The starting design is an 86-residue minibinder that lays its β-sheet against surface loops of the C-type lectin domain of the secretory phospholipase A2 receptor from Pongo abelii. Every structure and binding outcome described here is a computational prediction, not a measurement.

Target: NSHICYQFNLLSSLSWSEAHSSCQMQGGALLSITDETEENFIREHMSSKTVEVWMGLNQLDEHAGWQWSDGTPLNYLNWSPEVNFEPFVEDHCGTFSSFIPSAWRSRDCASTLPYVCK

Starting binder: MRFKRFEVKARLKVKLEDVQIDGFTTVNGPNKLHFLPKPKDPNISFAMVRPDSEDPTLASIIVLAKTEEDAEEVLKLLSEQIEILQ

Target residues are labelled as such, and all others belong to the binder. Strands 2 and 3 follow the target loop from Asn75 to Trp79, with Val27, Pro30 and His34 resting against it while Asn28, Lys32 and His34 supply hydrogen bonds. Further across the sheet, Ser45 hydrogen-bonds to target Trp66, Phe46 meets target Trp79, and Met48, Arg50 and Ile62 gather around target Pro81. Phe3 and Leu64 contact target Phe85.

Each round applies its swaps to the incumbent, the best design so far. They carry forward only if the variant comes out ahead.

Round 1. What do Arg5→Val, Leu36→Gln and Phe46→Val do?

Prediction: Computed binding goes down sharply, and no reliable pose emerges. Valine cannot reproduce Arg5's hydrogen bond to the backbone of target Pro81, and it offers target Trp79 less surface than Phe46 does. Glutamine also puts a polar group near target Leu74 and Leu77. Any of these could contribute.

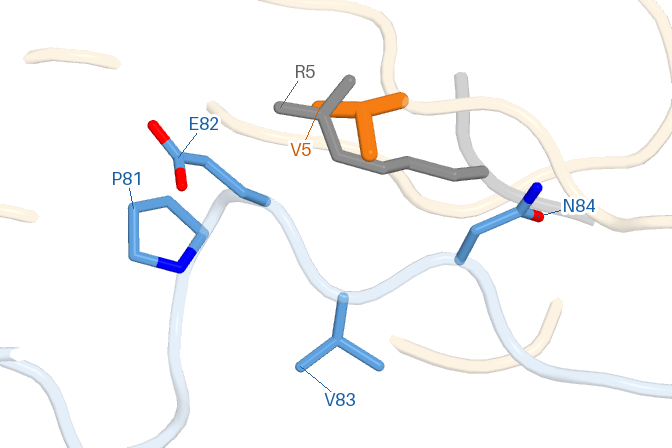
Arg5→Val beside target Pro81 to Asn84, with the old side chain gray, the new one orange and target residues blue. Here and below, any dashes link polar atoms that lie close in one sampled model; only those that persist from model to model count as bonds in the text.

Round 2. How do Met48→Asn and Leu64→Asn fare?

Prediction: The pair comes out far behind, with its placement uncertain. In the incumbent, Met48 lies against target Pro81 and Leu64 against target Phe85. Short, polar amides probably make poor covers for these nonpolar rings, since burying an amide without a hydrogen-bond partner is costly.

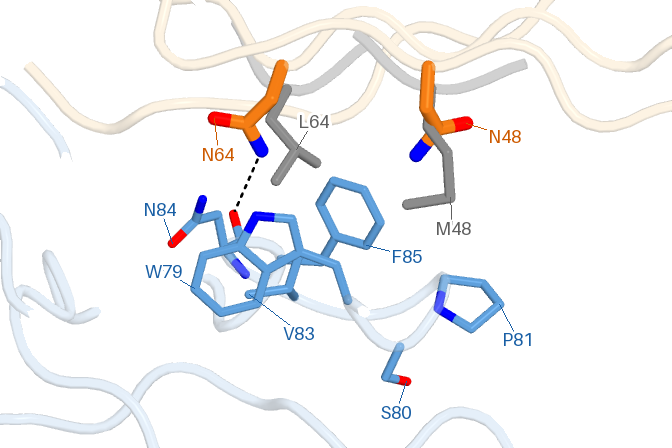
Leu64→Asn and Met48→Asn near target Trp79, Pro81, Val83 and Phe85.

Round 3. What follows from Val27→Trp and Asn28→Ile on strand 2?

Prediction: Computed binding drops steeply, leaving no dependable pose. Val27 nestles against target Asn75, Tyr76 and Leu77, where tryptophan may be too large. Asn28 bonds to target Leu77 through its backbone, which isoleucine could in principle still do.

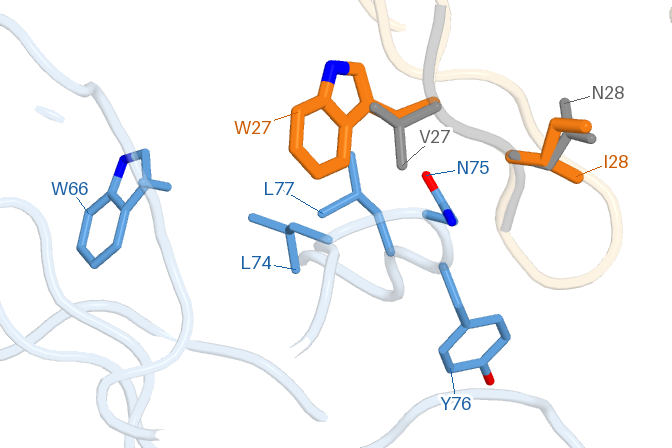
Val27→Trp and Asn28→Ile alongside target Trp66 and Leu74 to Leu77.

Round 4. What about Asn28→Lys with Ser45→Asn?

Prediction: This variant comes out far ahead and becomes the incumbent. Lys28 keeps the backbone bond to target Leu77. On strand 4, Asn45 retains serine's hydrogen bond to target Trp66, adds one to target Gln59 and touches target Phe85. The amide's longer reach is a plausible explanation, although the swaps are not tested separately.

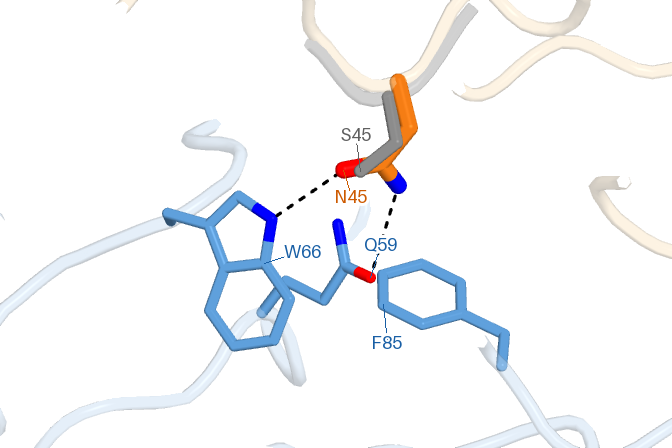
Ser45→Asn among target Gln59, Trp66 and Phe85.

Round 5. Where do Arg2→Tyr, Phe46→Met and Met48→Asn leave the design?

Prediction: It falls far behind, and its position on the target is unresolved. Arg2 only grazes the loop around target Phe88, whereas Phe46 and Met48 both press on target Trp79 in the incumbent. Replacing a ring with a flexible chain and its neighbour with an amide may undo that nonpolar patch.

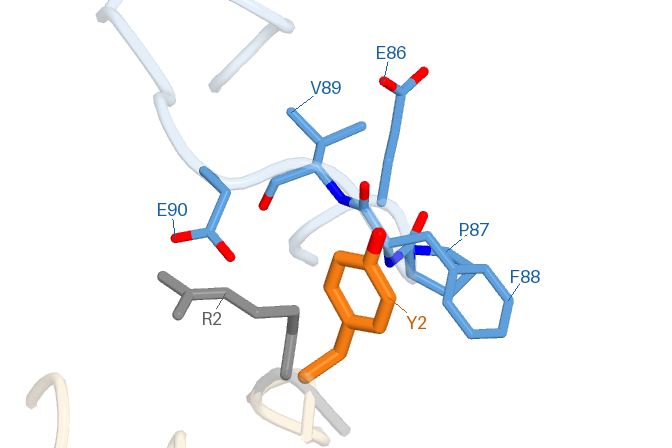
Arg2→Tyr, overlaid on the incumbent's pose, near target Glu86 to Glu90.

Round 6. What is the effect of Leu33→Val, Asn45→Asp and Arg50→Val?

Prediction: Computed binding goes up, and all three swaps carry forward. Asp45 keeps the hydrogen bonds to target Gln59 and Trp66 but loses touch with target Phe85. Val50 covers target Pro81 as arginine does, and a compact, uncharged group may suit that ring better. Position 33 makes no lasting contact either way. Elsewhere, Met1 gains a backbone bond to target Glu90 and Arg5 meets target Glu82. No single swap can take the credit.

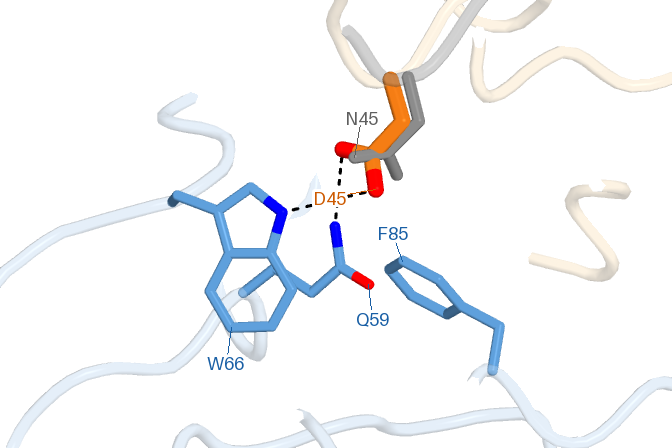
Asn45→Asp facing target Gln59, Trp66 and Phe85.

Round 7. How does the design respond to Lys32→Met and Phe46→Arg?

Prediction: It comes out far behind, without a trustworthy pose. Methionine lacks the amino group with which Lys32 bonds to target Asn78 and the backbone of target Trp79. Arginine brings a charge to Phe46's seat among target Trp66, Trp79 and Val83. Both look like chemical mismatches.

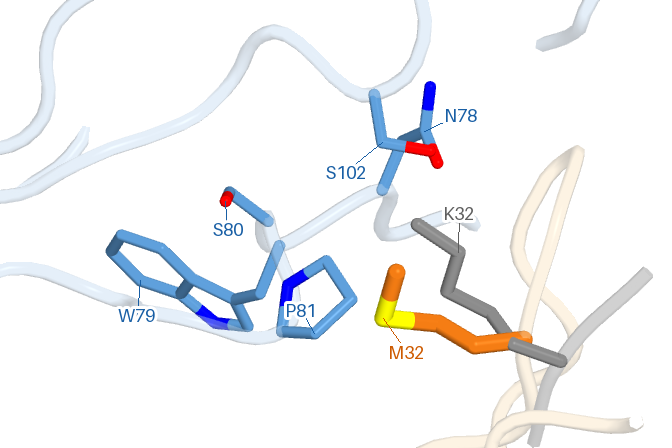
Lys32→Met, placed on the incumbent's pose, beside target Asn78 to Pro81 and Ser102.

Round 8. What happens with Met1→Lys, Val27→Met and His34→Val?

Prediction: Computed binding goes far down, and the binder cannot be placed with confidence. His34 lies against target Leu77 and Trp79 and hydrogen-bonds to the latter's backbone, a double role valine cannot fill. Methionine may also crowd Val27's site. Met1's bond uses the backbone, so that swap is harder to judge.

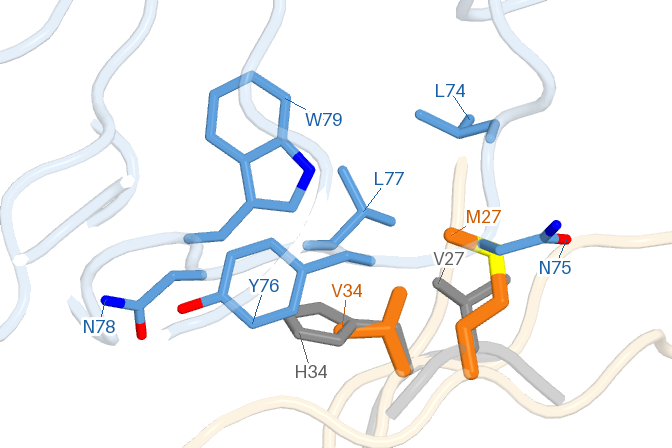
Val27→Met and His34→Val, superimposed on the incumbent's pose, along target Leu74 to Trp79.

Round 9. How do Arg2→Lys and His34→Tyr compare with the incumbent?

Prediction: They come out far behind. Tyr34 keeps histidine's contacts and adds target Asn78, but Lys2 only skims target Phe88, where arginine rests. Lys32 loses its bond to the backbone of target Trp79, Met1 loses its bond to target Glu90, and Met48 shifts from target Trp79 to Pro81. The larger ring may fit at its neighbours' expense.

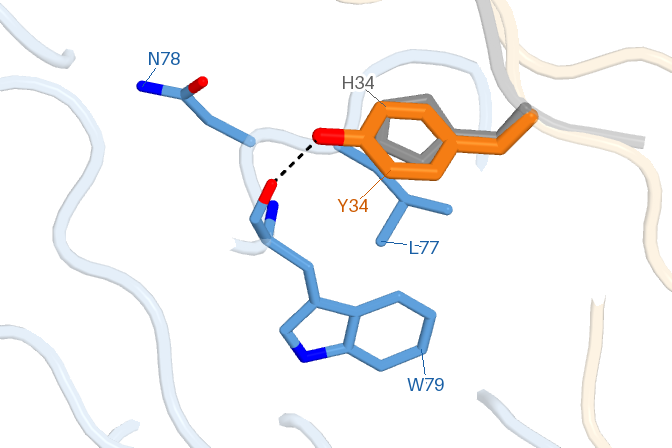
His34→Tyr next to target Leu77, Asn78 and Trp79.

Round 10. What comes of Arg2→Leu, Gly29→Ile and Asp45→Tyr?

Prediction: Computed binding falls heavily, with no clear docking arrangement. Tyrosine is probably too long to reproduce Asp45's hydrogen bonds to target Gln59 and Trp66. Isoleucine adds bulk where Gly29 passes close to target Tyr76 and Leu77, and leucine shortens the side chain that meets target Phe88.

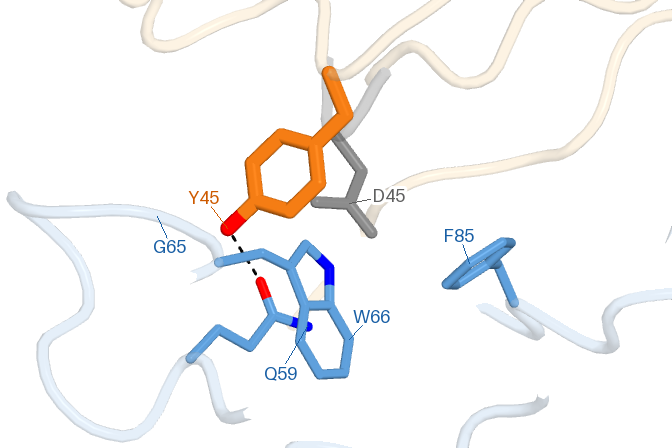
Asp45→Tyr with target Gln59, Gly65, Trp66 and Phe85.

Round 11. What do Leu36→Glu, Lys40→Arg and Leu64→Tyr bring?

Prediction: The variant lands far behind. Glu36 stays at the fringe of target Leu74 and Leu77, putting a charge beside nonpolar groups. Arg40 sits more loosely than lysine at target His63 and Gly65, while Tyr64 leaves target Phe85 and merely brushes target Ser80. Met1 and Lys32 also lose hydrogen bonds, suggesting a widely disturbed fit.

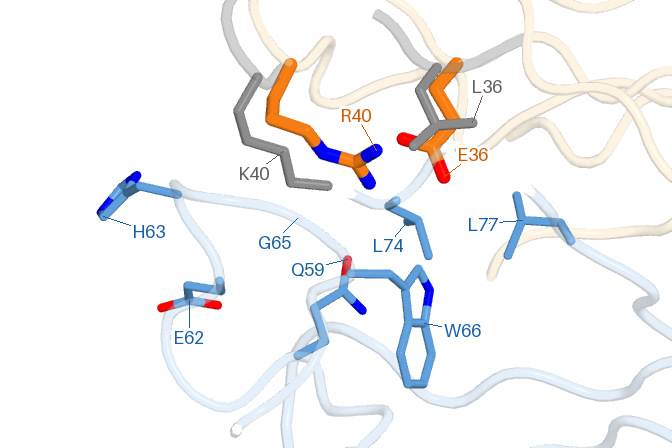
Lys40→Arg and Leu36→Glu near target His63, Gly65, Leu74 and Leu77.

Round 12. How does Lys28→Leu with His34→Trp turn out?

Prediction: Computed binding goes down a long way, and the pose is uncertain. Tryptophan's double ring may not fit where histidine meets target Leu77 and Trp79. Leucine removes a charge at position 28, though the bond there to target Leu77 needs only the backbone.

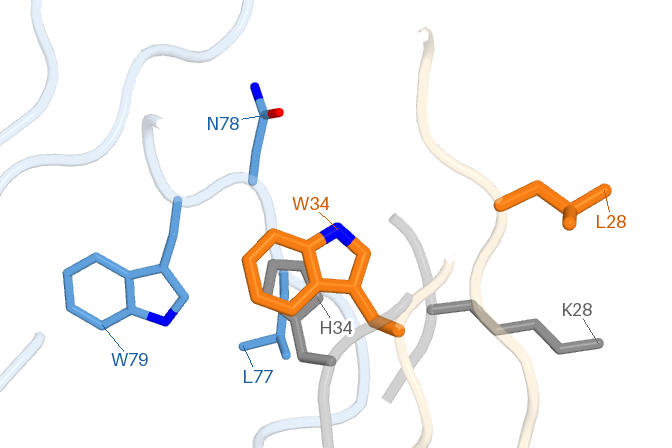
His34→Trp and Lys28→Leu beside target Leu77, Asn78 and Trp79.

Round 13. What results from Arg2→Lys, Val8→Ile and Leu64→Tyr?

Prediction: The variant comes out about level, so the incumbent stays. Lys2 lies along target Pro87 and Phe88, and position 8 remains out of steady contact. Tyr64 now keeps leucine's contact with target Phe85 while also touching target Val83 and bonding to its backbone, but Phe46 loses target Trp66. Lys2 and Tyr64 thus appear tolerable here, which points toward their companion swaps in rounds 9 and 11.

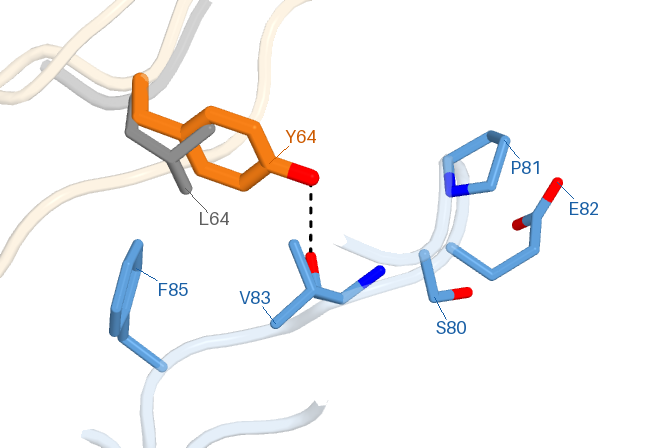
Leu64→Tyr among target Ser80 to Val83 and Phe85.

Round 14. What if Val27→Ala is paired with His34→Phe?

Prediction: There is a large fall in computed binding, and no convincing pose. Phenylalanine keeps a ring at position 34 but cannot make histidine's hydrogen bond to the backbone of target Trp79. Alanine offers less surface to target Asn75, Tyr76 and Leu77. Either change could matter.

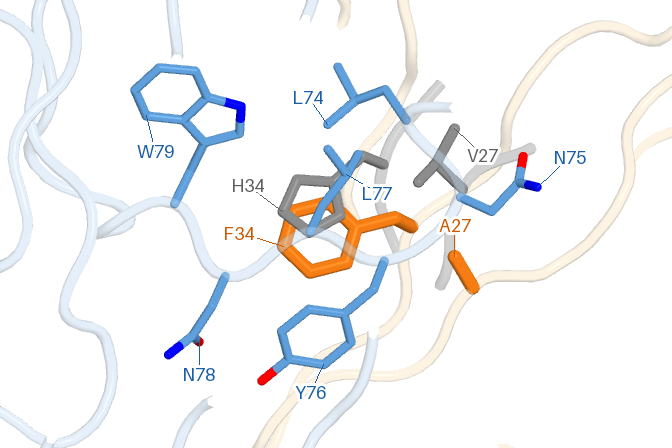
His34→Phe and Val27→Ala along target Leu74 to Trp79.

Round 15. How do Met1→Ile, Arg5→Phe and Pro30→Lys play out?

Prediction: They finish far behind, with the binder's placement in doubt. Pro30 fits against target Glu36, Tyr76 and Asn78. Lysine might pair with that glutamate, but it gives up proline's compact, rigid shape. Phenylalanine, meanwhile, cannot supply Arg5's bond to the backbone of target Pro81 or its positive charge beside target Glu82.

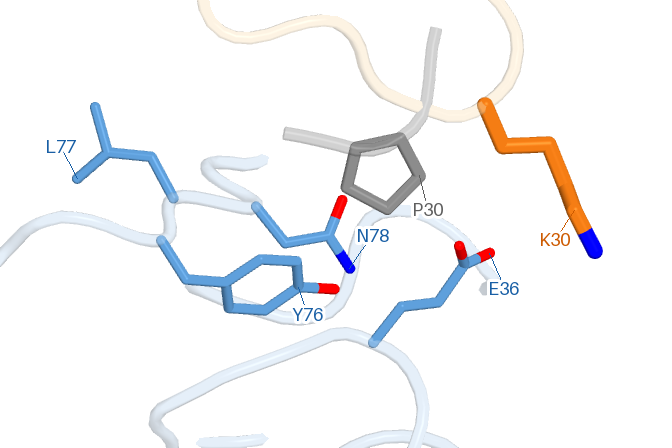
Pro30→Lys near target Glu36, Tyr76, Leu77 and Asn78.

Round 16. Where do Arg2→Trp, Asp45→Ala and Ile62→Lys lead?

Prediction: Computed binding goes down sharply. Trp2 loses arginine's contact with target Phe88, and Ala45 gives up the hydrogen bonds to target Gln59 and Trp66. Lys62 stays against target Pro81 and adds a bond to its backbone, while Phe46 trades target Trp66 for target Phe85 and Pro87. The new contacts apparently do not make up for the old.

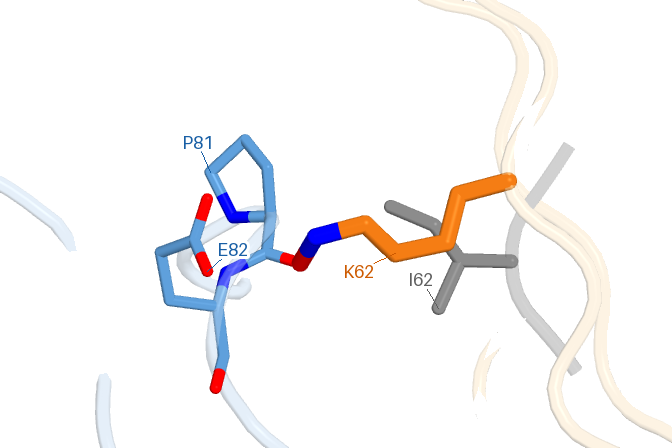
Ile62→Lys beside target Pro81 and Glu82.

Round 17. What do Val27→Ala, Lys28→Arg and Pro30→Val do together?

Prediction: This combination comes out far behind. Ala27 keeps valine's partners, Arg28 adds a backbone bond to target Asn75, and Val30 leaves target Tyr76 but gains a hydrogen bond to target Asn78. These local contacts do not explain the result. Losses further away may matter, as Met1, Arg5 and Phe46 part from target Glu90, Glu82 and Trp66, respectively.

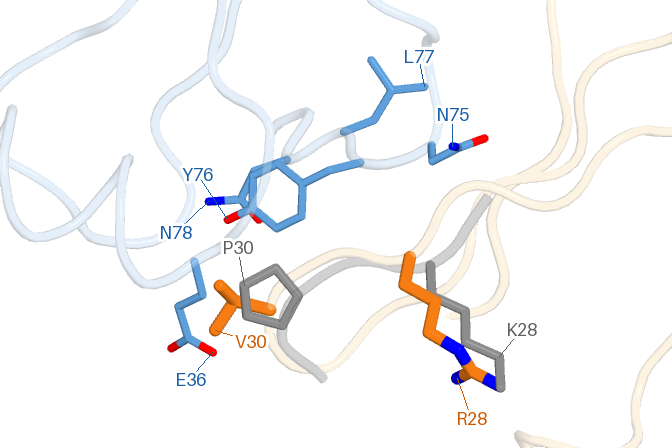
Pro30→Val and Lys28→Arg with target Glu36 and Asn75 to Asn78.

Round 18. How about Lys28→Val, Leu36→Trp and Val50→Met?

Prediction: Computed binding drops far, and the binder sits differently. Where leucine makes only glancing contact, Trp36 lies against target Trp66, Leu77, Trp79 and Phe85. Position 28 loses its backbone bond to target Leu77, and position 50 moves from target Pro81 to Glu86. The big ring may find room only by displacing the sheet.

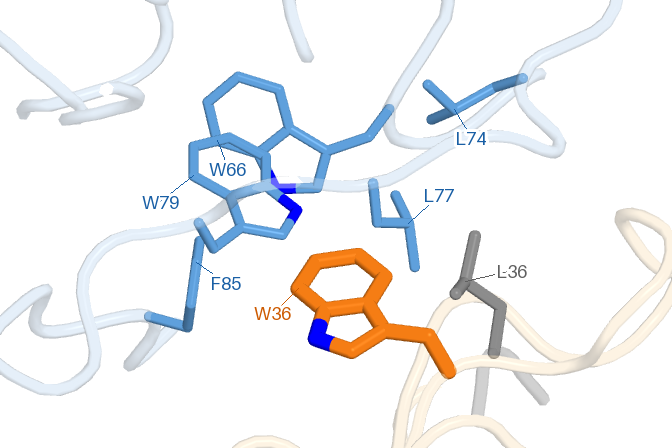
Leu36→Trp among target Trp66, Leu74, Leu77, Trp79 and Phe85.

Round 19. What follows from Met1→Ser, Val33→Leu and Asp45→Asn?

Prediction: The variant comes out ahead and becomes the incumbent. The backbone bond at position 1 moves from target Glu90 to Val89, while Leu33 still has no steady partner. Asn45 keeps its bonds to target Gln59 and Trp66 and regains target Phe85, perhaps because a neutral amide sits more easily beside that ring. Lys40 also gains a bond to the backbone of target Glu62, and Met48 reaches target Pro81. Each swap's share is unknown.

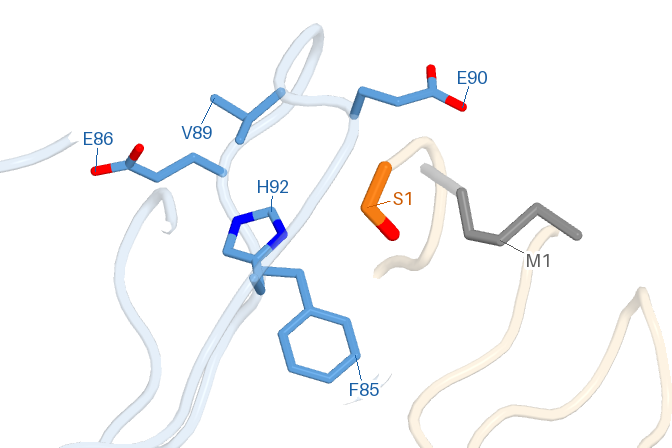
Met1→Ser near target Phe85, Glu86, Val89, Glu90 and His92.

The round 19 design is the best overall, coming out far ahead of the start in the prediction, with a confidently modelled interface. It carries Met1→Ser, Asn28→Lys, Ser45→Asn and Arg50→Val.

Final binder: SRFKRFEVKARLKVKLEDVQIDGFTTVKGPNKLHFLPKPKDPNINFAMVVPDSEDPTLASIIVLAKTEEDAEEVLKLLSEQIEILQ

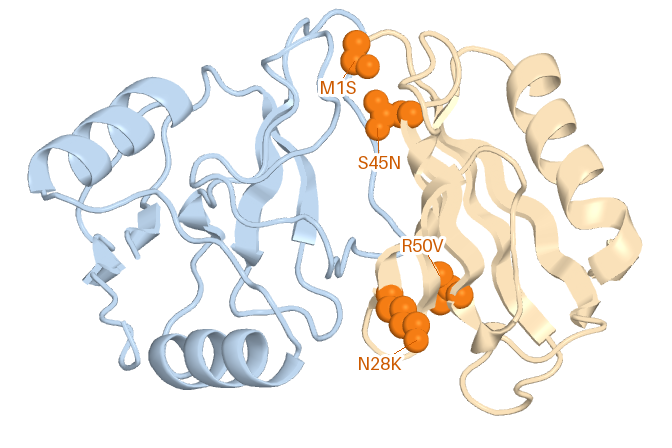
The whole final complex, with the target pale blue, the binder pale orange and side chains that differ from the start as orange spheres.

Since the swaps come in groups, preferences at single positions are inferences. Along target Asn75 to Trp79, the predictions favor a close fit: compact Val27 and Pro30, a backbone bond from position 28, and hydrogen-bonding Lys32 and His34. Over target Trp79, Pro81, Val83 and Phe85, they favor nonpolar cover from Phe3, Phe46, Met48, Val50, Ile62 and Leu64, with tyrosine tolerated at 64 in one setting. Position 45 does best with asparagine or aspartate bridging target Gln59 and Trp66. At the edges, the best model has Arg5 in a salt bridge with target Glu82 and Lys40 bonded to the backbone of target Glu62.

The predictions disfavor combinations that replace His34, resize Val27, put polar groups at 46 or 48, remove the short hydrogen-bonding side chain at 45, or make position 36 polar or bulky. They favor added contacts where the existing fit across the sheet is preserved.